# Fitting an antibody to a bacterial ferredoxin-type protein

The site on this bacterial 4Fe-4S ferredoxin-type domain-containing protein posed a mixed chemical problem. An arginine sat among acidic residues, next to a stretch of isoleucine, leucine and proline. A binder had to cover the greasy surface while compensating nearby charges and backbone groups for the water they lost.

Target sequence: MTDQNPKPDVSEEKPEKAEVKNEPKAKYQYDGKTPPLNIFLHWCKACNICIAFCPHKVLEPDRDGKPILVHPEKCTQCAMCWLHCPDFAITSNYK

Starting antibody Fv: VH: QVQLVQSGAEVKKPGASVKVSCKGSGYNIRYRFTHWVRQAPGQRLEWIGEIFALYGKTKYNQKFKGRVTLTVDISASTAYMELSSLRSEDTAVYYCARDLERNTLGIWGQGTLVTVSS VL: DVVMTQSPLSLPVTPGEPASISCRSSQSYLGSGGFNTFNWYLQKPGQSPQLLIYGISNRFSGVPDRFSGSGSGTDFTLKISRVEAEDVGVYYCMQSTRDSDTFGQGTKVEIK

Backbone model:
């Protein structure tokens, strides 16, 4: 069963097209203080996926092979690291 | 441009503690390992331990475990090494060093002579 | 515990001639999710140590190309193709493992 309520078919009530192409995109920018990622090292099993998948080389391995955040300024919040972490050890700290 | 400047020489008696500081400039200490290495007179370099400041994650040389504590004051951009229960064989120059990449000590402080004598 | 053994411990050289320093580790390192490495450091008289070679063979920034590193497993070598007066000091190998960094005894290089 669908919950769709048909909209009235009124030609003057056509929605305005969403025009946001000239507005600045909301982009993450590193504020110099807040780390862009939280990494729960106790959960991490050192698989290297997040390090290998980061397109901007934000992460490097420590001597246990676990990710450390060495270039926070290069993070774009692309989600590659936390979406692919099999241990769920990485979350965004976007604010 | 990156520099590590350590605190001055110290003279201690056996059984006391010493706390050596290492002020880093030209980088954000939060996102780097700070290592500590010592050198007794005429001896080899000896790694003491490391700390990654953001997580407070430490590793220590087993020789010093229980006697050494590494900390970082991020707001002061200063790392500290505290060594307790000092013995005469702890007489050494103590260095801090910052990694370039993990396990690679590329930037070194000037060293701090700690003398333990009765 | 890893033991690093350097040879020779003392190396008098004539300027312009080559020099070679060996370092042997008591165990080969094998990564298990970490990155183990092997580095060379120089401590010039009265100075702090300085990085020369990292990751076995990579010269650090500003290190002349007369310095080269090689090796694998347990055996590693630092070579200076033409020793200069500024190259005097004590050379240390270092192996980094999951648990620790371990330095060799040092090789004192001096001009003859």

The prefixes H: and L: mark the antibody's heavy and light chains, and unprefixed residues belong to the target. Numbering runs sequentially along each chain. All structures and binding changes here were computed, and none was measured.

In the starting model, the heavy-chain binding loops CDR-H1 and CDR-H2 covered the nonpolar surface. H:Glu50 and L:Asp101 formed salt bridges with Arg63, while H:Lys57 and H:Lys59 paired with the aspartates flanking it.

## Step 1

H:Phe52→Trp and L:Ser100→Trp together decreased predicted affinity. H:Trp52 still rested on Ile68, and L:Trp100 kept the backbone hydrogen bond to Arg63. Nearby, H:Leu54 lost Leu69, and H:Tyr55 traded its contact with Ile68 for a bond to the Ile39 backbone. Extra bulk may have displaced these neighbours, though neither tryptophan was tested alone.

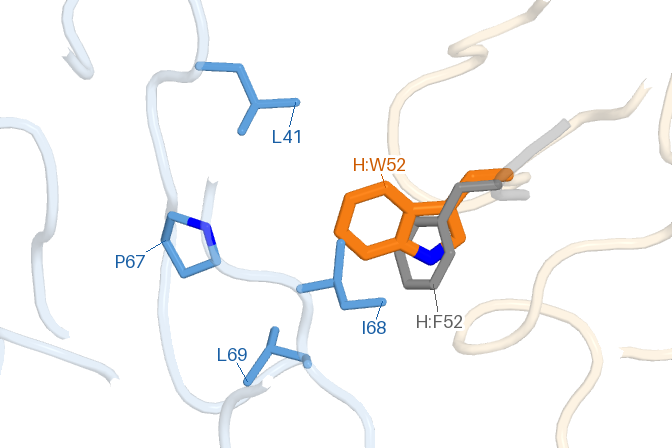
H:Phe52→Trp is shown near Ile68 and Leu69, with the old side chain gray, the new one orange and target residues blue. Here and below, any dashes link polar atoms that lie close in one sampled model; the text counts only contacts that most of the models share.

## Step 2

With L:Gly33→Asp and L:Thr97→Asp, predicted affinity stayed about the same. L:Asp33 reached Pro61, and L:Asp97 preserved the backbone bond to Arg63. The antibody shifted, so that H:Arg102 left Pro61 and Asp62 to pair with Glu60, but H:Glu101 also approached that acid. Gains and losses may have cancelled, and the starting design was retained.

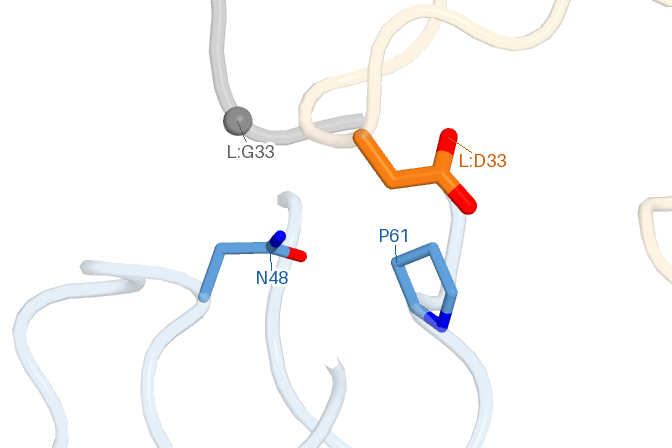
L:Gly33→Asp appears beside Asn48 and Pro61, with the old binder overlaid on the new pose.

## Step 3

Combining H:Glu50→Gly with H:Asn103→Ser decreased predicted affinity. Glycine gave up both the salt bridge and the packing against Arg63. The antibody adopted a different pose, in which H:103 grazed Lys33 and Pro35 instead of Arg63. Losing a charge partner was a plausible cause, but the serine could also have contributed.

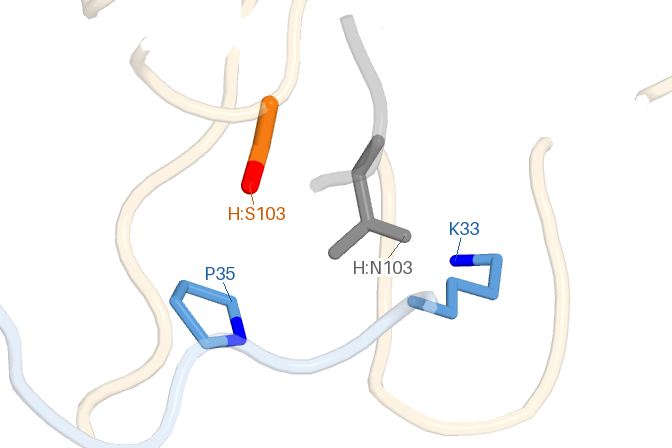
H:Asn103→Ser appears with Lys33 and Pro35, with the old binder overlaid on the new pose.

## Step 4

H:Phe52→Tyr, made alone, increased predicted affinity. This CDR-H2 ring stayed against Ile68 and gained a hydrogen bond to the Leu69 backbone, although H:Leu54 lost contact with Leu69. Tyrosine differs from phenylalanine by one hydroxyl, which probably helped by satisfying a polar backbone group amid nonpolar side chains. This became the best design so far.

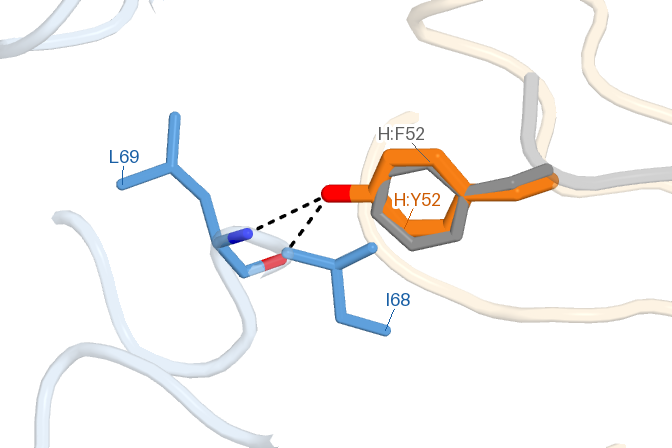
H:Phe52→Tyr is shown against Ile68 and Leu69.

## Step 5

On its own, L:Thr97→Asp left predicted affinity essentially unchanged and was not kept. This CDR-L3 position bonded to Arg63 through its main chain, which both residues could do, so the added negative charge apparently contributed little.

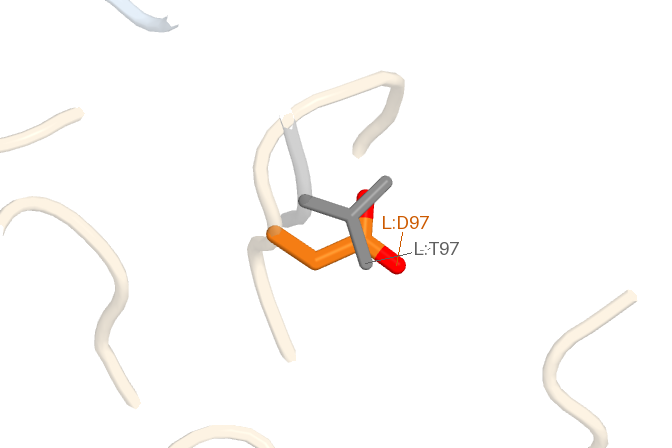
L:Thr97→Asp is shown with no target residue close enough to draw.

## Step 6

The CDR-H1 substitutions H:Arg30→Leu and H:Tyr31→Pro brought a decrease in predicted affinity. Both original residues had bonded to the Lys33 backbone, and the tyrosine had also bonded to Tyr30 and covered Pro35, Leu69 and Pro72. Leucine merely leaned on Lys33, while proline touched Val70 and Pro72. L:Phe35 also lost Pro61 and Gly65. New packing elsewhere apparently could not repay these losses.

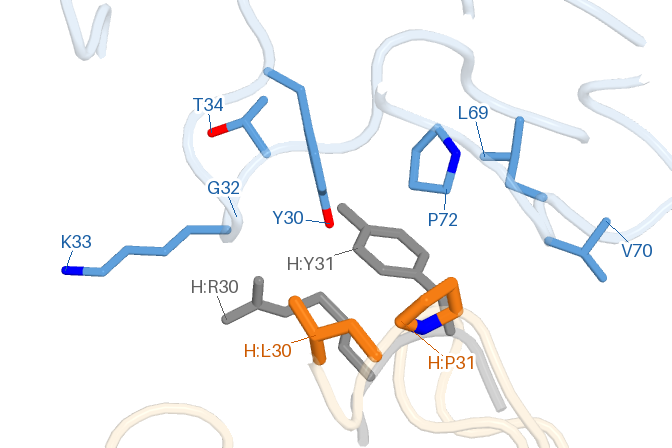
H:Arg30→Leu and H:Tyr31→Pro are shown near Tyr30, Lys33, Val70 and Pro72.

## Step 7

When H:Tyr31→Ile was paired with H:Phe33→Tyr, predicted affinity increased. Isoleucine kept Pro35 and Leu69 but gave up Pro72 and the bonds to Tyr30 and Lys33. H:Tyr33 retained the packing against Asp62 and Ile68 and added a hydrogen bond to Asp62.

Elsewhere, H:Asn28 replaced H:Arg30 as a partner for the Lys33 backbone, and H:Tyr52 lost its Leu69 bond. A hydroxyl suits an aspartate and may explain the gain, but neither substitution was isolated. Both were carried forward.

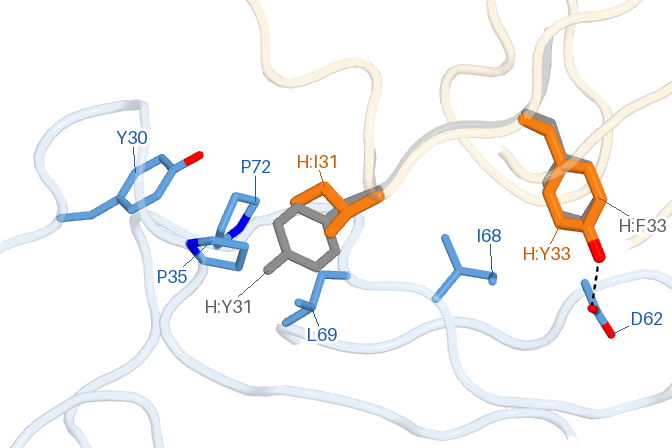
H:Tyr31→Ile and H:Phe33→Tyr are overlaid near Pro35, Asp62, Ile68 and Leu69.

## Step 8

H:Ile31→Tyr, H:Glu101→Tyr, H:Leu105→Pro and L:Thr97→Asp jointly increased predicted affinity. The restored H:Tyr31 regained Tyr30 and Pro72, and as the pose shifted, H:Arg30 and H:Tyr52 recovered their bonds to the target backbone.

In CDR-H3, H:Glu101 had pressed against Val70 and the like-charged Glu60, whereas tyrosine only brushed Glu60 and Pro61, plausibly relieving repulsion. H:105 had no lasting target contact in either form, and L:97 kept its backbone bond. All four entered the best design so far, with their individual shares unknown.

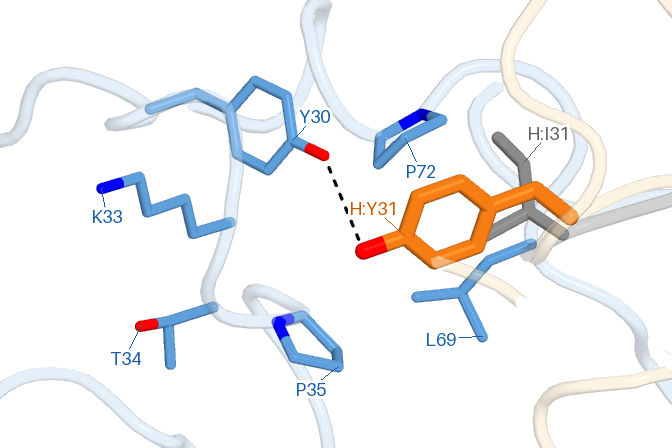
H:Ile31→Tyr is overlaid near Tyr30, Pro35, Leu69 and Pro72.

## Step 9

After H:Asn28→Asp and L:Ile56→Ala, predicted affinity increased, and both were kept. H:28 only skimmed Tyr30 and Gly32 before and after, and L:56, in CDR-L2, made no persistent contact with the target. The contacts did not explain this gain.

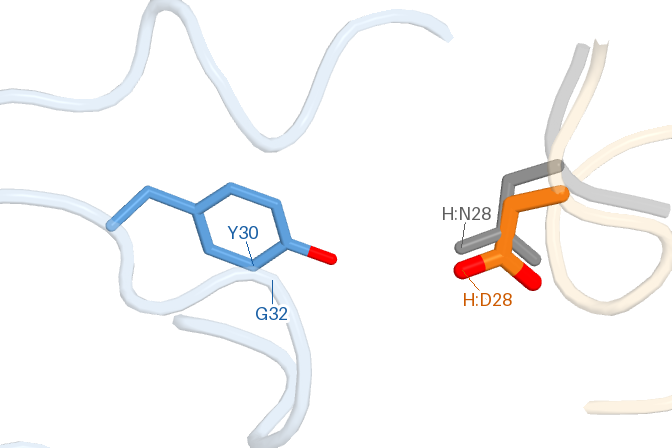
H:Asn28→Asp is shown beside Tyr30 and Gly32.

## Step 10

H:Arg30→Glu, H:Tyr31→Val, L:Arg98→Tyr and L:Asp99→Tyr decreased predicted affinity. Glutamate lost the arginine's bonds to the Gly32 and Lys33 backbone, as expected if those required a hydrogen-bond donor. Valine touched Val70 and Pro72 but abandoned Tyr30, Pro35 and Leu69. L:Tyr98 gained contact with Asp64, while L:99 stayed peripheral. As in step 6, L:Phe35 also lost its contacts, and the resemblance suggested that the CDR-H1 changes were costly.

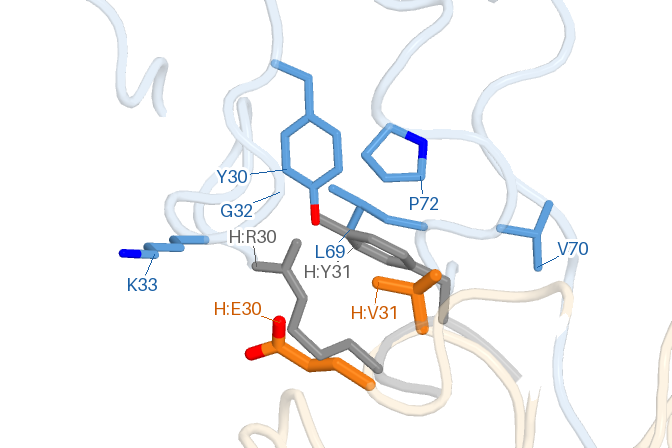
H:Arg30→Glu and H:Tyr31→Val are overlaid near Tyr30, Gly32, Val70 and Pro72.

## Step 11

H:Gly106→Ala made no appreciable difference to predicted affinity and was set aside. Neither residue at this CDR-H3 position engaged the target steadily. H:Arg32 gained a bond to the Val70 backbone, a reminder that an extra modelled hydrogen bond need not bring a net benefit.

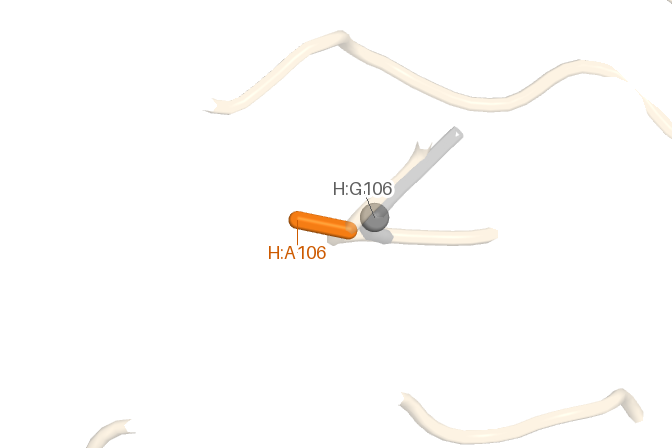
H:Gly106→Ala is shown with no target residue within drawing range.

## Step 12

With H:Tyr52→Val, H:Leu100→His, H:Asn103→Tyr and L:Asp99→Tyr, predicted affinity decreased. Valine lost both Ile68 and the Leu69 bond, presumably for lack of reach. H:Tyr103 lay against Asp62 and Arg63 but lacked the asparagine's bond to the Arg63 backbone, and H:Tyr33 lost its hold on Asp62. H:100 and L:99 had little target contact either way, making H:52 and H:103 the likelier causes.

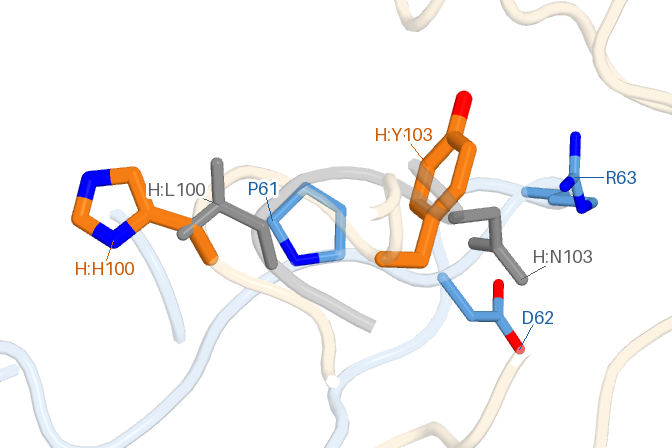
H:Asn103→Tyr and H:Leu100→His are shown with Pro61, Asp62 and Arg63.

## Step 13

H:Tyr31→Gln, H:Tyr52→Met, H:Tyr55→Phe and L:Ser100→Trp produced a large decrease in predicted affinity. H:Gln31 bonded to the backbone of Leu37 and Ile39 instead of covering Pro35, Leu69 and Pro72. H:Met52 left Ile68 and Leu69 for Leu41. H:Phe55, lacking a hydroxyl, lost the bond to the Pro67 backbone and settled against Phe40, Leu41 and His42. L:Trp100 scarcely reached Arg63.

Removing three tyrosines that each combined packing with hydrogen bonding probably mattered, although no single substitution could be blamed.

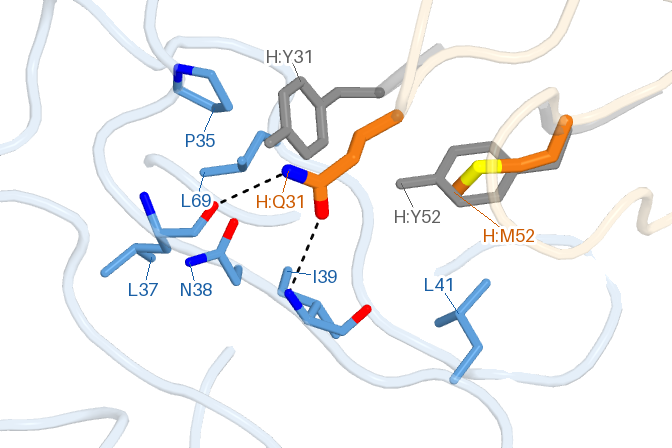
H:Tyr31→Gln and H:Tyr52→Met are overlaid near Pro35, Leu37, Ile39 and Leu41.

## Step 14

H:Arg102→Met, L:Gly34→Ala, L:Arg98→Gly and L:Asp99→Thr left predicted affinity about level and were not adopted. Methionine made fuller contact with Pro61 than arginine had. L:34 remained off the interface, and L:98 and L:99 stayed at its fringe near Arg63. Three charges were removed without evident cost, perhaps because none had formed a salt bridge with the target.

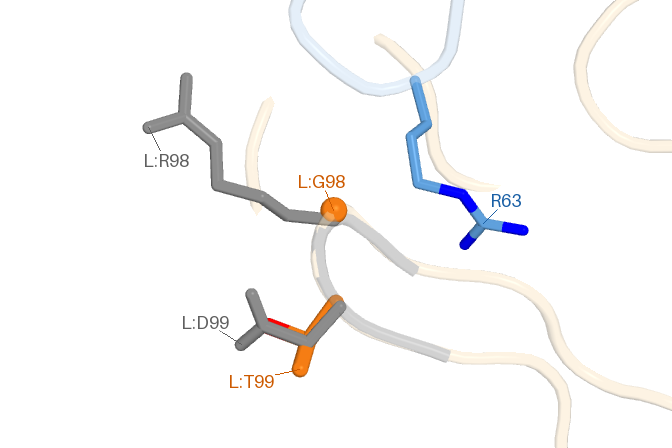
L:Arg98→Gly and L:Asp99→Thr are overlaid near Arg63.

## Step 15

The single substitution L:Asp101→Lys decreased predicted affinity. A salt bridge from CDR-L3 to Arg63 gave way to two positive charges in close proximity. The L:Ser96 bond to Arg63 and the H:Lys59 salt bridge to Asp64 also disappeared. Repulsion probably unsettled the surrounding polar network.

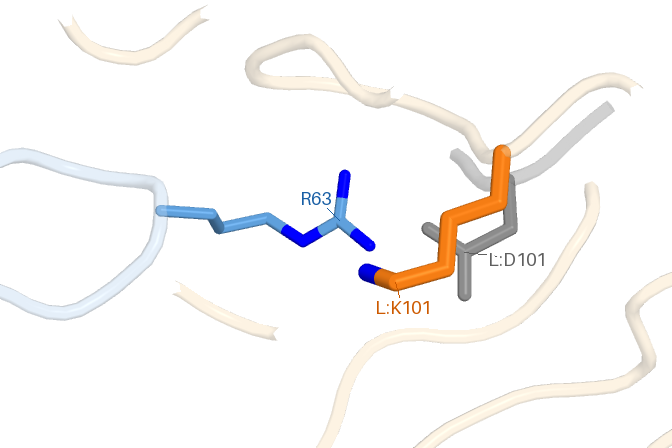
L:Asp101→Lys is shown beside Arg63.

## Step 16

After L:Asp99→Glu, predicted affinity was much the same, and the aspartate stayed. The longer side chain carried the same charge and still only grazed Arg63, so its extra reach produced no salt bridge.

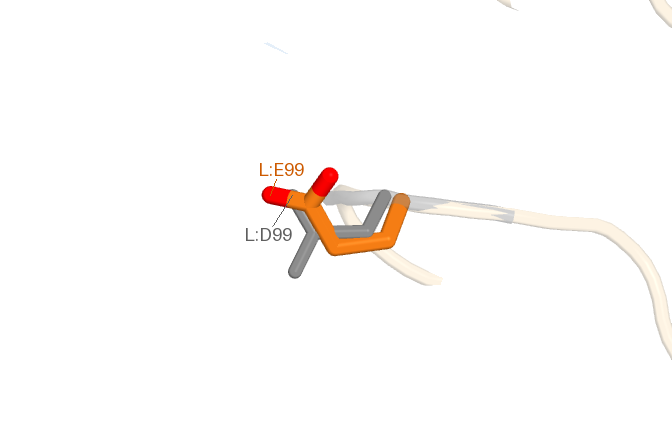
L:Asp99→Glu is shown with no target residue near enough to include.

## Step 17

L:Phe35→Tyr and L:Arg98→Tyr had little effect on predicted affinity, and neither was kept. In CDR-L1, L:Tyr35 retained Gly65 but lost Pro61. L:Tyr98 remained marginal, and L:Ser96 lost its bond to Arg63. Unlike the hydroxyl added in step 4, the one at L:35 found no hydrogen-bond partner on the target.

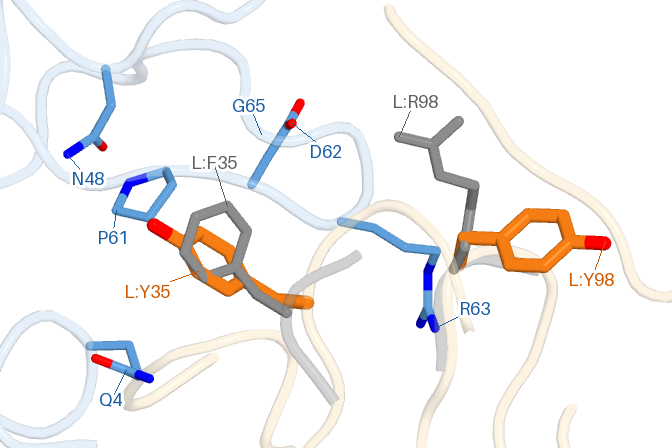
L:Phe35→Tyr and L:Arg98→Tyr are overlaid near Pro61, Arg63 and Gly65.

## Step 18

With H:Tyr101→Glu, L:Phe35→Tyr, L:Asp97→Thr and L:Asp101→Thr, predicted affinity held roughly steady, so the best design so far stood. L:Thr101 replaced the salt bridge to Arg63 with a hydrogen bond, L:Tyr35 added packing against Arg63, and L:97 kept its backbone bond. H:Asn103 and L:Ser96 lost their bonds to that arginine.

A neutral polar residue at L:101 thus seemed tolerable in this combination. H:Glu101 only brushed Glu60, suggesting that the repulsion seen earlier depended on the pose.

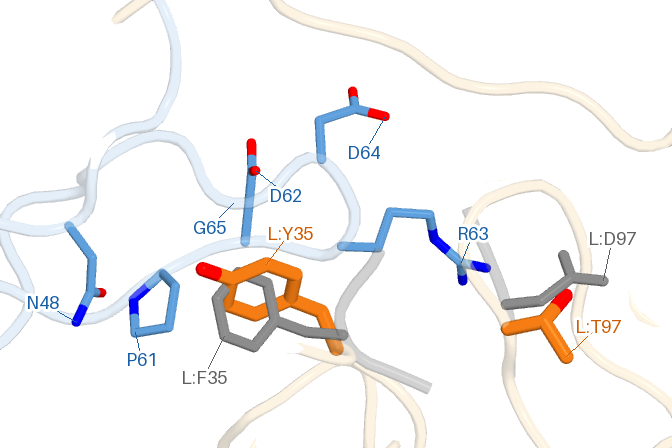
L:Phe35→Tyr and L:Asp97→Thr are shown with Pro61, Arg63 and Gly65.

## The final design

The design from step 9 was the best overall, with a large increase in predicted affinity over the start and a confidently modelled interface. It carried H:Asn28→Asp, H:Phe33→Tyr, H:Phe52→Tyr, H:Glu101→Tyr, H:Leu105→Pro, L:Ile56→Ala and L:Thr97→Asp.

Final sequence: VH: QVQLVQSGAEVKKPGASVKVSCKGSGYDIRYRYTHWVRQAPGQRLEWIGEIYALYGKTKYNQKFKGRVTLTVDISASTAYMELSSLRSEDTAVYYCARDLYRNTPGIWGQGTLVTVSS VL: DVVMTQSPLSLPVTPGEPASISCRSSQSYLGSGGFNTFNWYLQKPGQSPQLLIYGASNRFSGVPDRFSGSGSGTDFTLKISRVEAEDVGVYYCMQSDRDSDTFGQGTKVEIK

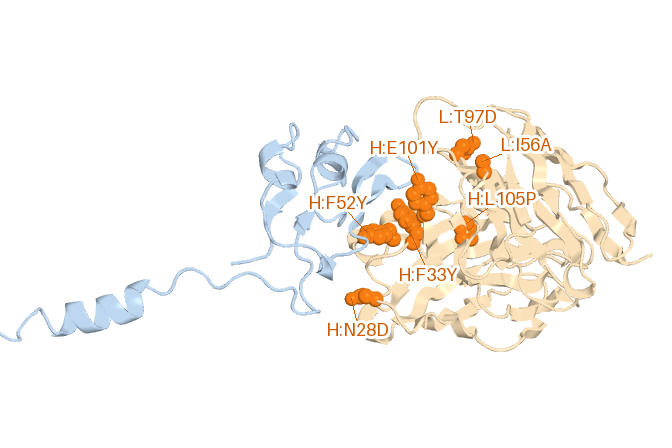
The final complex is shown with the target pale blue, the binder pale orange and side chains that differ from the start as orange spheres.

## What this target wants from a binder

The predictions favored tyrosines at H:31, H:33, H:52 and H:55. Their rings covered the nonpolar surface while they hydrogen-bonded, respectively, to Tyr30, Asp62 and the backbones of Leu69 and Pro67. The evidence was cleanest at H:52, the only one changed alone. At the edge of this patch, the favored design kept a donor, H:Arg30, for the target backbone.

Around Arg63, the predictions favored an acid at H:50 and an acid, or possibly a neutral hydrogen-bonding residue, at L:101. H:Trp47, H:Asn103 and the CDR-L3 backbone completed the enclosure, and lysines at H:57 and H:59, never varied, matched the neighbouring aspartates. Side chains at L:97 to L:99 appeared more forgiving.

The clearest thing to avoid was a positive charge at L:101. Predicted affinity also decreased in combinations that removed the H:50 acid, replaced H:Arg30 and H:Tyr31 together, or put tryptophan, valine or methionine at H:52. Overall, the predictions favored rings that covered nonpolar surface and had a partner for their hydroxyl, alongside complementary charges around the target's arginine.